# Shaping a minibinder for a DUF5133 protein

The target is a DUF5133 domain-containing protein from Streptomycetaceae, possibly a single domain of it: MLMAHPAVLKDLVEQYEALRSVHAEASTPEARRRMDDIASTLCVTTGTRDIEAALAAARSRVVEARPAPLLPS

The starting design is a helical minibinder of 87 residues: SDEDEEAELARMFLRLIQQDPEIRKIYRQLLRVIQRARDDDDDDDDDDASEARLIALFFEKLKDLLEEKSPDSAEELAQFFYSLFIA

A model of the two together, with the target as the first chain:
């Protein structure tokens, strides 16, 4: 199973969290549908079955992929 | 490496899904079929051909819509999607 690139996962998480804030405030059907689309994409791209596991996996992948290192060795 | 390029393709794809209800509908149907195929641990060989055929049909329809709505990027988006979900 191919896994999405960390930059893709970061963008998906940011969009999901932004929509979750809007939905919590406005509770609009459009925000819910957009949240559902992104949640499904996150589950597929992270190989998980629920949104909470998908978010955890995506965030972990983004953190691990953040290379601080200059490796002169 | 072309991490920025993949991220740009993903952003374009997600934007199209959010802006175009026809693309969004096909994408959702395709995601459901892929998720069911992936979750089916007791992989029934007889129905694998039916699910693969559905995936191919939805992918072809998605590809046609991408060519209509974003012709400059349609092939790249279709290939990106295919390699991401349907290896």
């Amino acid at each position: 199973m191919l896994m999405a690139h960390p930059a893709v996962l970061k963008d998906l998480v940011e969009q999901y969290e932004a929509l979750r804030s809007v939905h919590a405030e406005a509770s609009t059907p459009e925000a819910r549908r957009r949240m559902d689309d992104i949640a499904s994409t996150l589950c597929v791209t992270t190989g998980t079955r629920d949104i909470e596991a998908a978010l955890a996996a995506a965030r972990s992948r983004v953190v691990e992929a953040r290379p601080a290192p200059l490796l002169p060795s | 490496s072309d991490e920025d390029e993949e991220a740009e393709l993903a952003r374009m794809f997600l934007r199209l899904i959010q802006q175009d209800p026809e693309i969004r509908k096909i994408y959702r149907q395709l995601l459901r079929v892929i998720q069911r195929a992936r979750d089916d641990d007791d992989d029934d060989d007889d129905d694998d051909a039916s699910e693969a055929r559905l995936i191919a049909l939805f992918f072809e329809k998605l590809k046609d819509l991408l060519e209509e709505k974003s012709p400059d990027s349609a092939e790249e988006l279709a290939q990106f999607f295919y390699s991401l979900f349907i290896a």

The site is mostly helical. One stretch of the target presents nonpolar Val8 and Leu12 beside acidic Asp11. Another runs from charged Arg33, Arg34 and Asp37 through Ser40, Thr41 and Val44 into a loop bearing Arg49.

All structures and binding effects described here are computed predictions, not laboratory measurements. Each trial alters the current lead, the best design so far, and is compared with it.

## The start of helix 1, with positions in helices 2 and 4

Trial 1 combines E3D in the binder's helix 1 with Q35M in helix 2. The starting design has no reliable placement on the target, so neither original residue has known partners. The pair is predicted to be tolerated, without gain, and is not kept. Asp3 hydrogen bonds to target His5 and Met35 rests against target Val44, a reminder that plausible contacts need not make a better design.

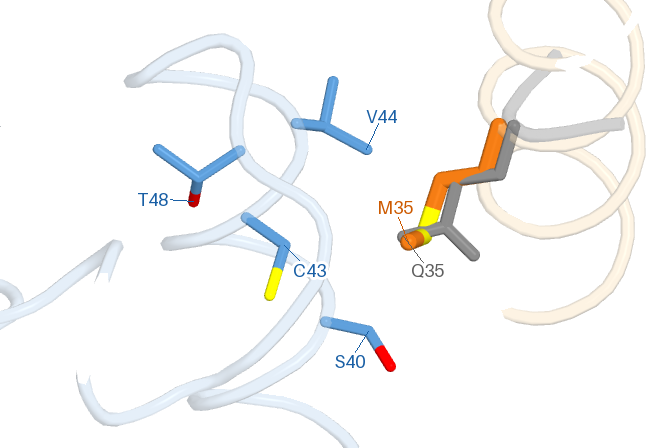
Q35M near target Ser40, Cys43, Val44 and Thr48, with the old side chain gray, the new one orange and target residues blue. Only one of the repeated predictions is pictured each time, with dashes for its possible hydrogen bonds; the discussion ignores those that don't recur across predictions.

Trial 2 turns two helix 1 acids, both without assigned contacts, into neutral amides through E3Q and E6N. Expected binding is about the same, and the starting design remains the current lead. The variant's position is also uncertain, suggesting that removing these charges is not enough to settle the interface.

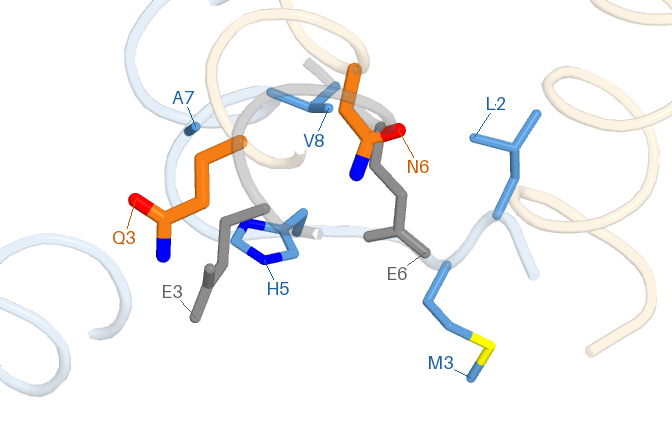
E3Q and E6N beside target Leu2, Met3, His5, Ala7 and Val8.

Trial 3 adds positive charge with E6K and, in helix 4, S83R, again at positions with no established partners. The substitutions are predicted to be neutral and are left behind. There is still no dependable model of the complex in which to interpret them.

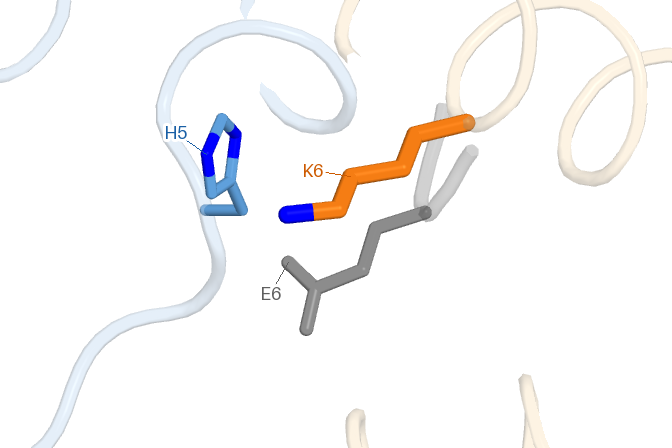
E6K shown with target His5.

Trial 4 makes E3G and D4E, removing one acidic side chain and lengthening its neighbor in the unplaced starting design. This is predicted to be advantageous, and the variant becomes the current lead. The binder now takes a defined position, with Gly3 grazing target His5 and Ala7, and Glu4 finding no lasting partner. Trimming Glu3 may ease the approach of the helix tip, but neither substitution can be credited alone.

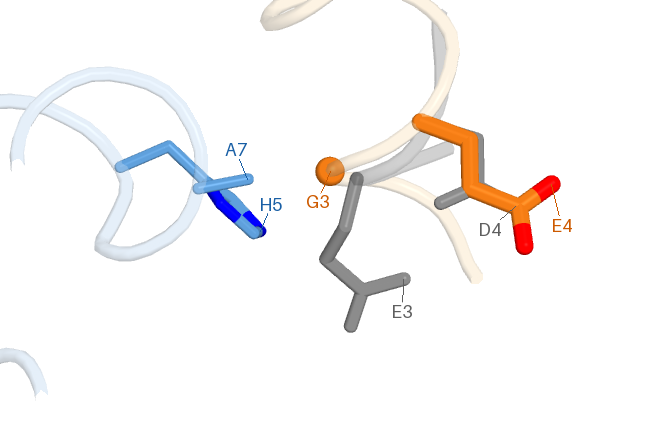
E3G and D4E near target His5 and Ala7.

## Along the faces of helices 1 and 2

Trial 5 pairs A10G with Q18I. Binder Ala10 lies against target Val8, while Gln18 leans on target Arg34 and hydrogen bonds to it. Predicted binding hardly changes, so the current lead stays. Gly10 has no steady contact, and Ile18 only brushes target Gln15, Leu19 and Arg34. Changes elsewhere may compensate: binder Leu14 meets target Asp11, and binder Arg24 no longer sits close to the similarly charged target Arg33.

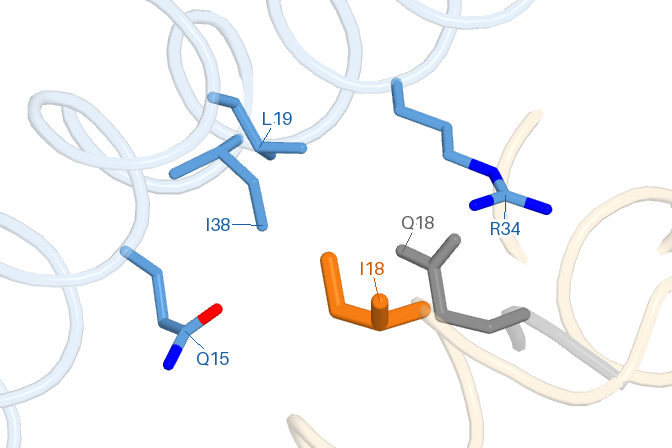
Q18I among target Gln15, Leu19, Arg34 and Ile38.

Trial 6 tests L31F in helix 2, where leucine nestles against target Ser40 and Val44. The variant is expected to be a weaker binder and is dropped. It can no longer be placed reliably. Both side chains are hydrophobic, so the likely problem is shape, with a rigid ring fitting poorly where the smaller leucine sits.

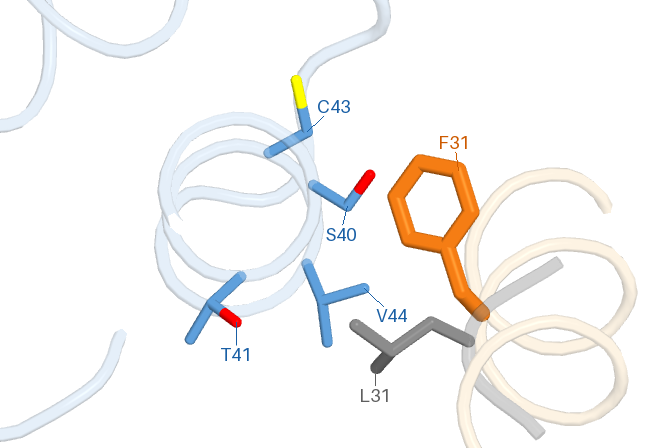
L31F facing target Ser40, Thr41, Cys43 and Val44.

Trial 7 introduces Y27Q and D39L. Binder Tyr27 hydrogen bonds to target Thr41, and Asp39, in the loop after helix 2, forms a salt bridge with target Arg49. Together the substitutions are predicted to be damaging, and the complex becomes ill defined. Leucine cannot form a salt bridge and glutamine lacks tyrosine's reach, so either loss could be responsible.

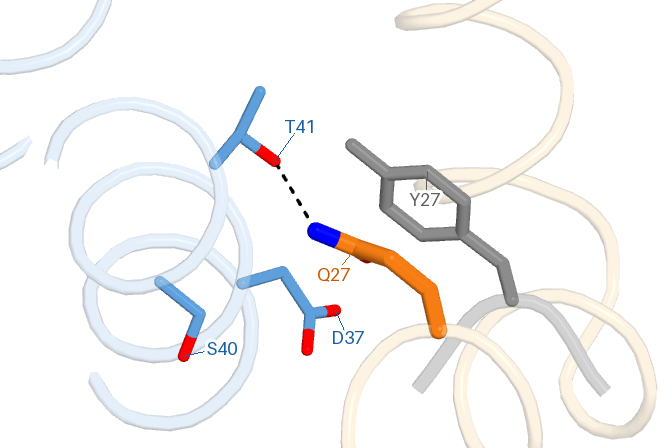
Y27Q beside target Asp37, Ser40 and Thr41.

In trial 8, R11W replaces a binder arginine that lies along target Asp11 and forms a salt bridge with it. Weaker binding is predicted, with no trustworthy arrangement of the two proteins. Tryptophan offers a broad surface but no positive charge, which probably makes it a poor partner for this acid.

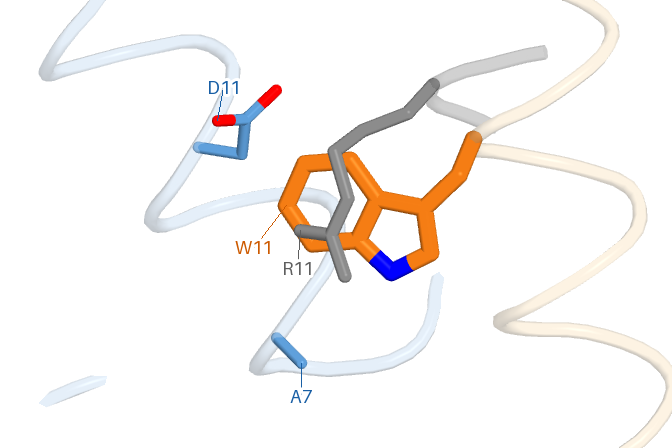
R11W near target Ala7 and Asp11.

Trial 9 makes R24Y in mixed surroundings: binder Arg24 touches target Asp37 in a salt bridge, but also lies against positive target Arg33. The substitution is predicted to be damaging, and the binder loses its clear placement. The attraction to Asp37 seems to be worth more than any relief from repulsion, although the ring may also fit badly.

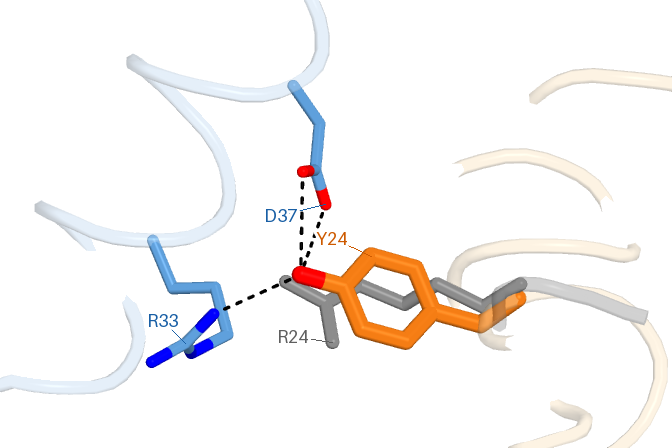
R24Y opposite target Arg33 and Asp37.

Trial 10 alters the end of helix 2 with Q35D and R38M. Binder Gln35 touches target Val44 and hydrogen bonds to the backbone of target Thr48. Binder Arg38 touches target Met1 and hydrogen bonds to the Val44 backbone. A weaker binder is expected, and the current lead is unchanged. No reliable contacts emerge. Neither new side chain can donate a hydrogen bond, so lost links to the target backbone are a plausible cause.

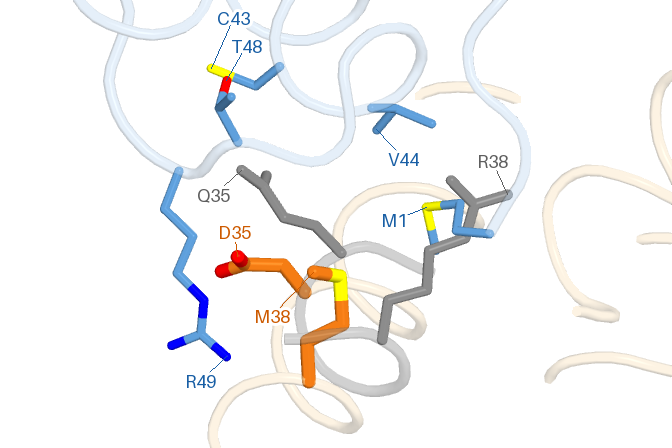
Q35D and R38M near target Met1, Cys43, Val44, Thr48 and Arg49.

## Around target Leu12 and Val44

Trial 11 combines E6Q with A10L. Binder Glu6 skims target His5 and Val8, and Ala10 sits against Val8. The result is expected to be a much stronger binder and becomes the current lead. Gln6 keeps the same faint contacts, while Leu10 reaches target Leu12, which binder Leu14 gives up. Binder Arg28 also gains a hydrogen bond to target Ser40. Better filling of a nonpolar patch by Leu10 is a likely explanation, though E6Q may contribute.

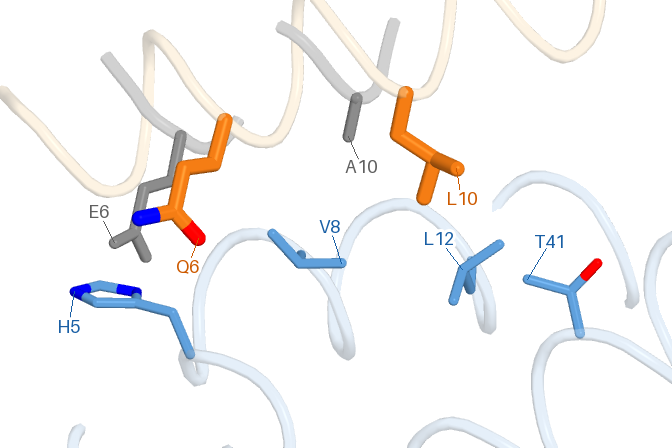
A10L and E6Q with target His5, Val8, Leu12 and Thr41.

Trial 12 tries Q35R, at a glutamine that rests on target Val44. It is predicted to be tolerated, with no advantage to carry forward. Arg35 contacts target Cys43 and Val44 and hydrogen bonds to the backbone of target Arg49. However, binder Arg28 loses its bond to target Ser40, so gain and loss may cancel.

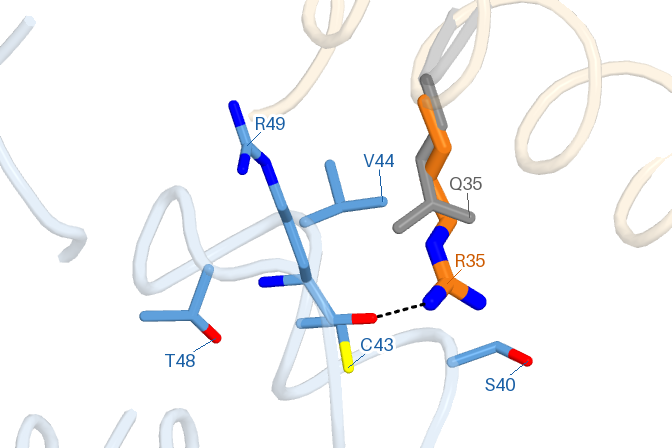
Q35R beside target Ser40, Cys43, Val44, Thr48 and Arg49.

Trial 13 makes L10R, replacing the leucine that lies against target Leu12. This single substitution is predicted to be severely damaging. The variant has no dependable docking arrangement, probably because a long, charged side chain is costly to bury against a nonpolar surface.

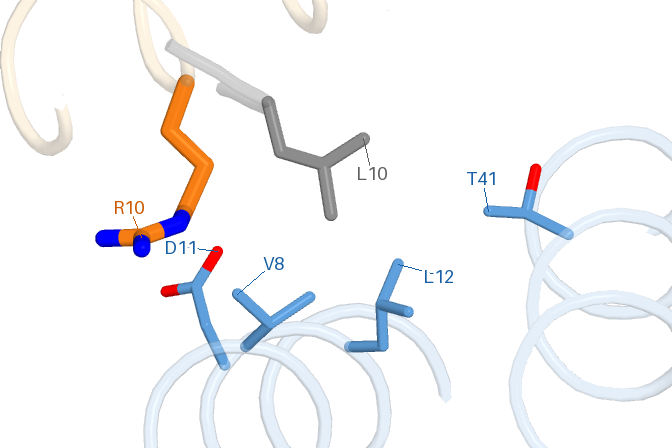
L10R, overlaid on the earlier design's pose, with target Val8, Asp11, Leu12 and Thr41.

## Helix 1 from end to end

Trial 14 joins G3A to R11L. Binder Gly3 lightly touches target His5, Ala7 and Val8, and Arg11 holds its salt bridge to target Asp11. The variant is expected to be a weaker binder and is set aside. Ala3 stays at the margin, Leu11 meets target Gln15, and Leu10 picks up target Val8. The salt bridge is gone, as is the bond from binder Arg28 to target Ser40. Read alongside R11W, this points to the loss of Arg11, without clearing G3A.

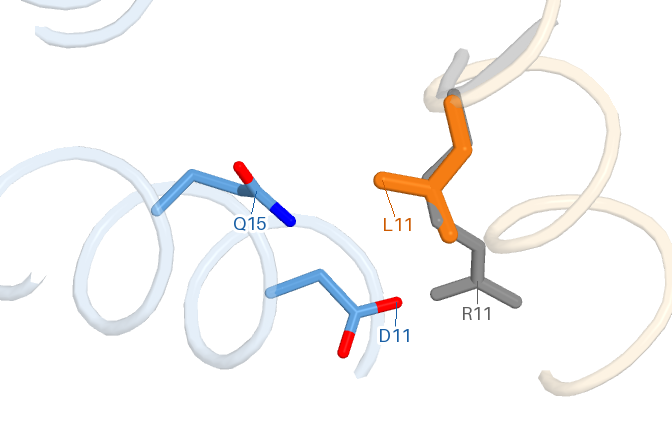
R11L shown with target Asp11 and Gln15.

Trial 15 adds bulk through G3L and Q18W, at the same lightly engaged glycine and at a glutamine resting on target Arg34. The pair is predicted to be tolerated, leaving the current lead in place. Leu3 settles against target His5 and Ala7, while Trp18 covers target Arg34 and Ile38 and hydrogen bonds to target Asp37. Binder Leu10 and Phe80 gain contacts too, but Arg28 again loses its bond to target Ser40. The contacts do not readily explain why the added packing brings no benefit.

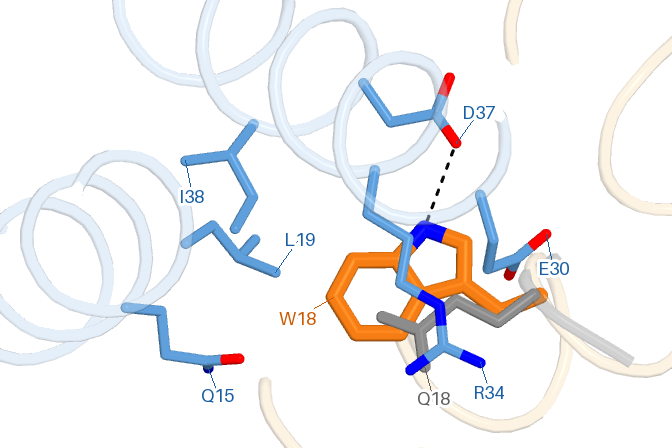
Q18W among target Gln15, Leu19, Glu30, Arg34, Asp37 and Ile38.

## Helix 2 and positions outside the contact surface

Trial 16 tests R38Q, where the binder's arginine hydrogen bonds to the backbone of target Val44. The substitution is predicted to be advantageous and joins the current lead. Gln38 preserves that bond and also nestles against Val44, as binder Ile34 now does. Binder Gln18 gains a hydrogen bond to target Asp37, although Arg11 and Phe85 lose packing against target Asp11 and Thr45, respectively. A shorter, neutral hydrogen bond donor may let helix 2 sit more snugly.

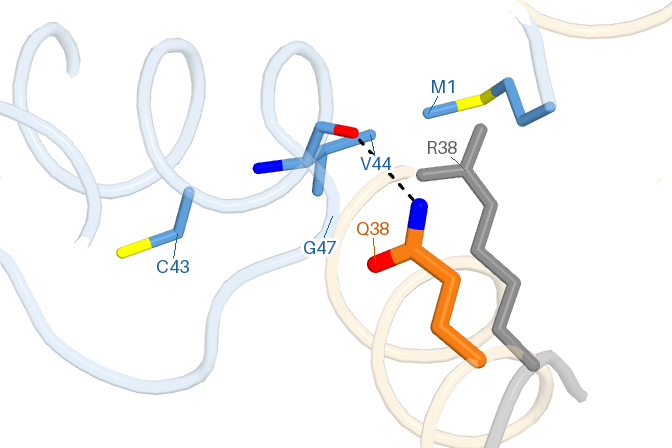
R38Q near target Met1, Cys43, Val44 and Gly47.

Trial 17 makes D72G in a binder loop, at an aspartate with no lasting target contact. Binding is predicted to weaken, so Asp72 stays. Gly72 has no steady partner either, but binder Gln18 loses its bond to target Asp37 while Phe85 regains target Thr45. Direct contacts offer no explanation, though glycine might loosen the loop and shift the helices.

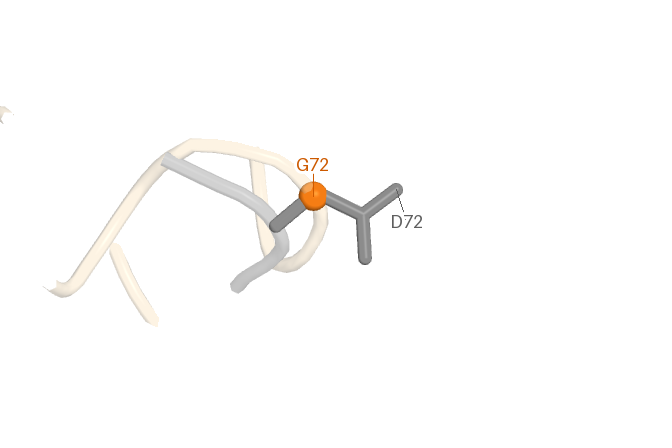
D72G in its binder loop, with no target residue near enough to draw.

Trial 18 combines E8R with Y27W. Binder Glu8 makes no persistent target contact, whereas Tyr27 hydrogen bonds to target Thr41. This variant is expected to be a much weaker binder and is not kept. Arg8 remains unengaged, and Trp27 merely grazes Thr41. Binder Gln18 switches its hydrogen bond from target Asp37 to Arg34, and Leu84 loses target Thr45. Trading tyrosine's hydroxyl for a larger ring is the likelier cause, but the charge reversal cannot be excluded.

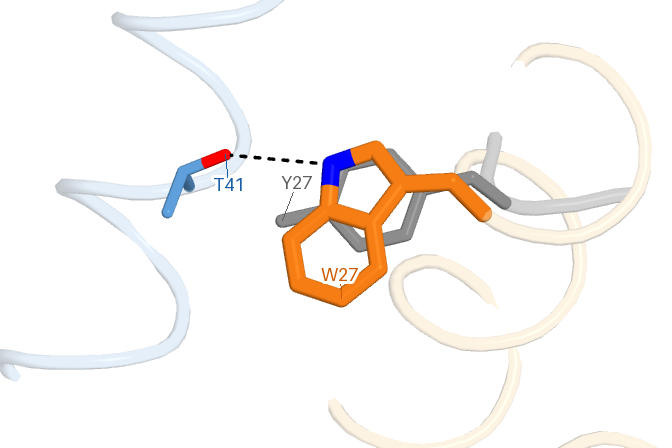
Y27W next to target Thr41.

## The interface as a whole

The best design comes from trial 16, carries E3G, D4E, E6Q, A10L and R38Q, and is expected to be a much stronger binder than the start: SDGEEQAELLRMFLRLIQQDPEIRKIYRQLLRVIQRAQDDDDDDDDDDASEARLIALFFEKLKDLLEEKSPDSAEELAQFFYSLFIA

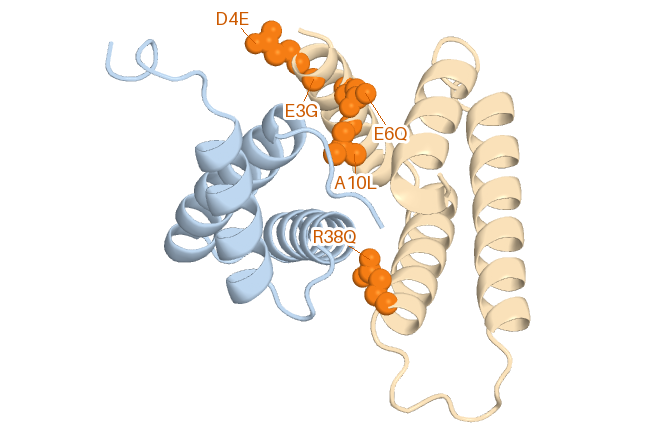
The whole final complex, with the target pale blue, the binder pale orange and side chains that differ from the start as orange spheres.

The predictions favor a binder that covers the target's nonpolar patches with aliphatic side chains: Leu10 against target Leu12, and Leu31 and Ile34 around target Val44. Leu84 and Phe85 add packing from helix 4. At binder position 38, glutamine is preferred to arginine, touching Val44 while still bonding to its backbone.

Around these patches, the predictions favor matched polar partners. Binder Arg11 pairs with target Asp11, and binder Arg24 and Arg28 with target Asp37. Binder Tyr27 bonds to target Thr41 and binder Asp39 pairs with target Arg49, though both are tested only in double substitutions.

The predictions argue against arginine at binder position 10, phenylalanine at 31, glycine at 72, and trading Arg11 or Arg24 for uncharged bulk. Positions 3, 18 and 35 accept several side chains, but extra contacts there bring no clear gain in predicted binding.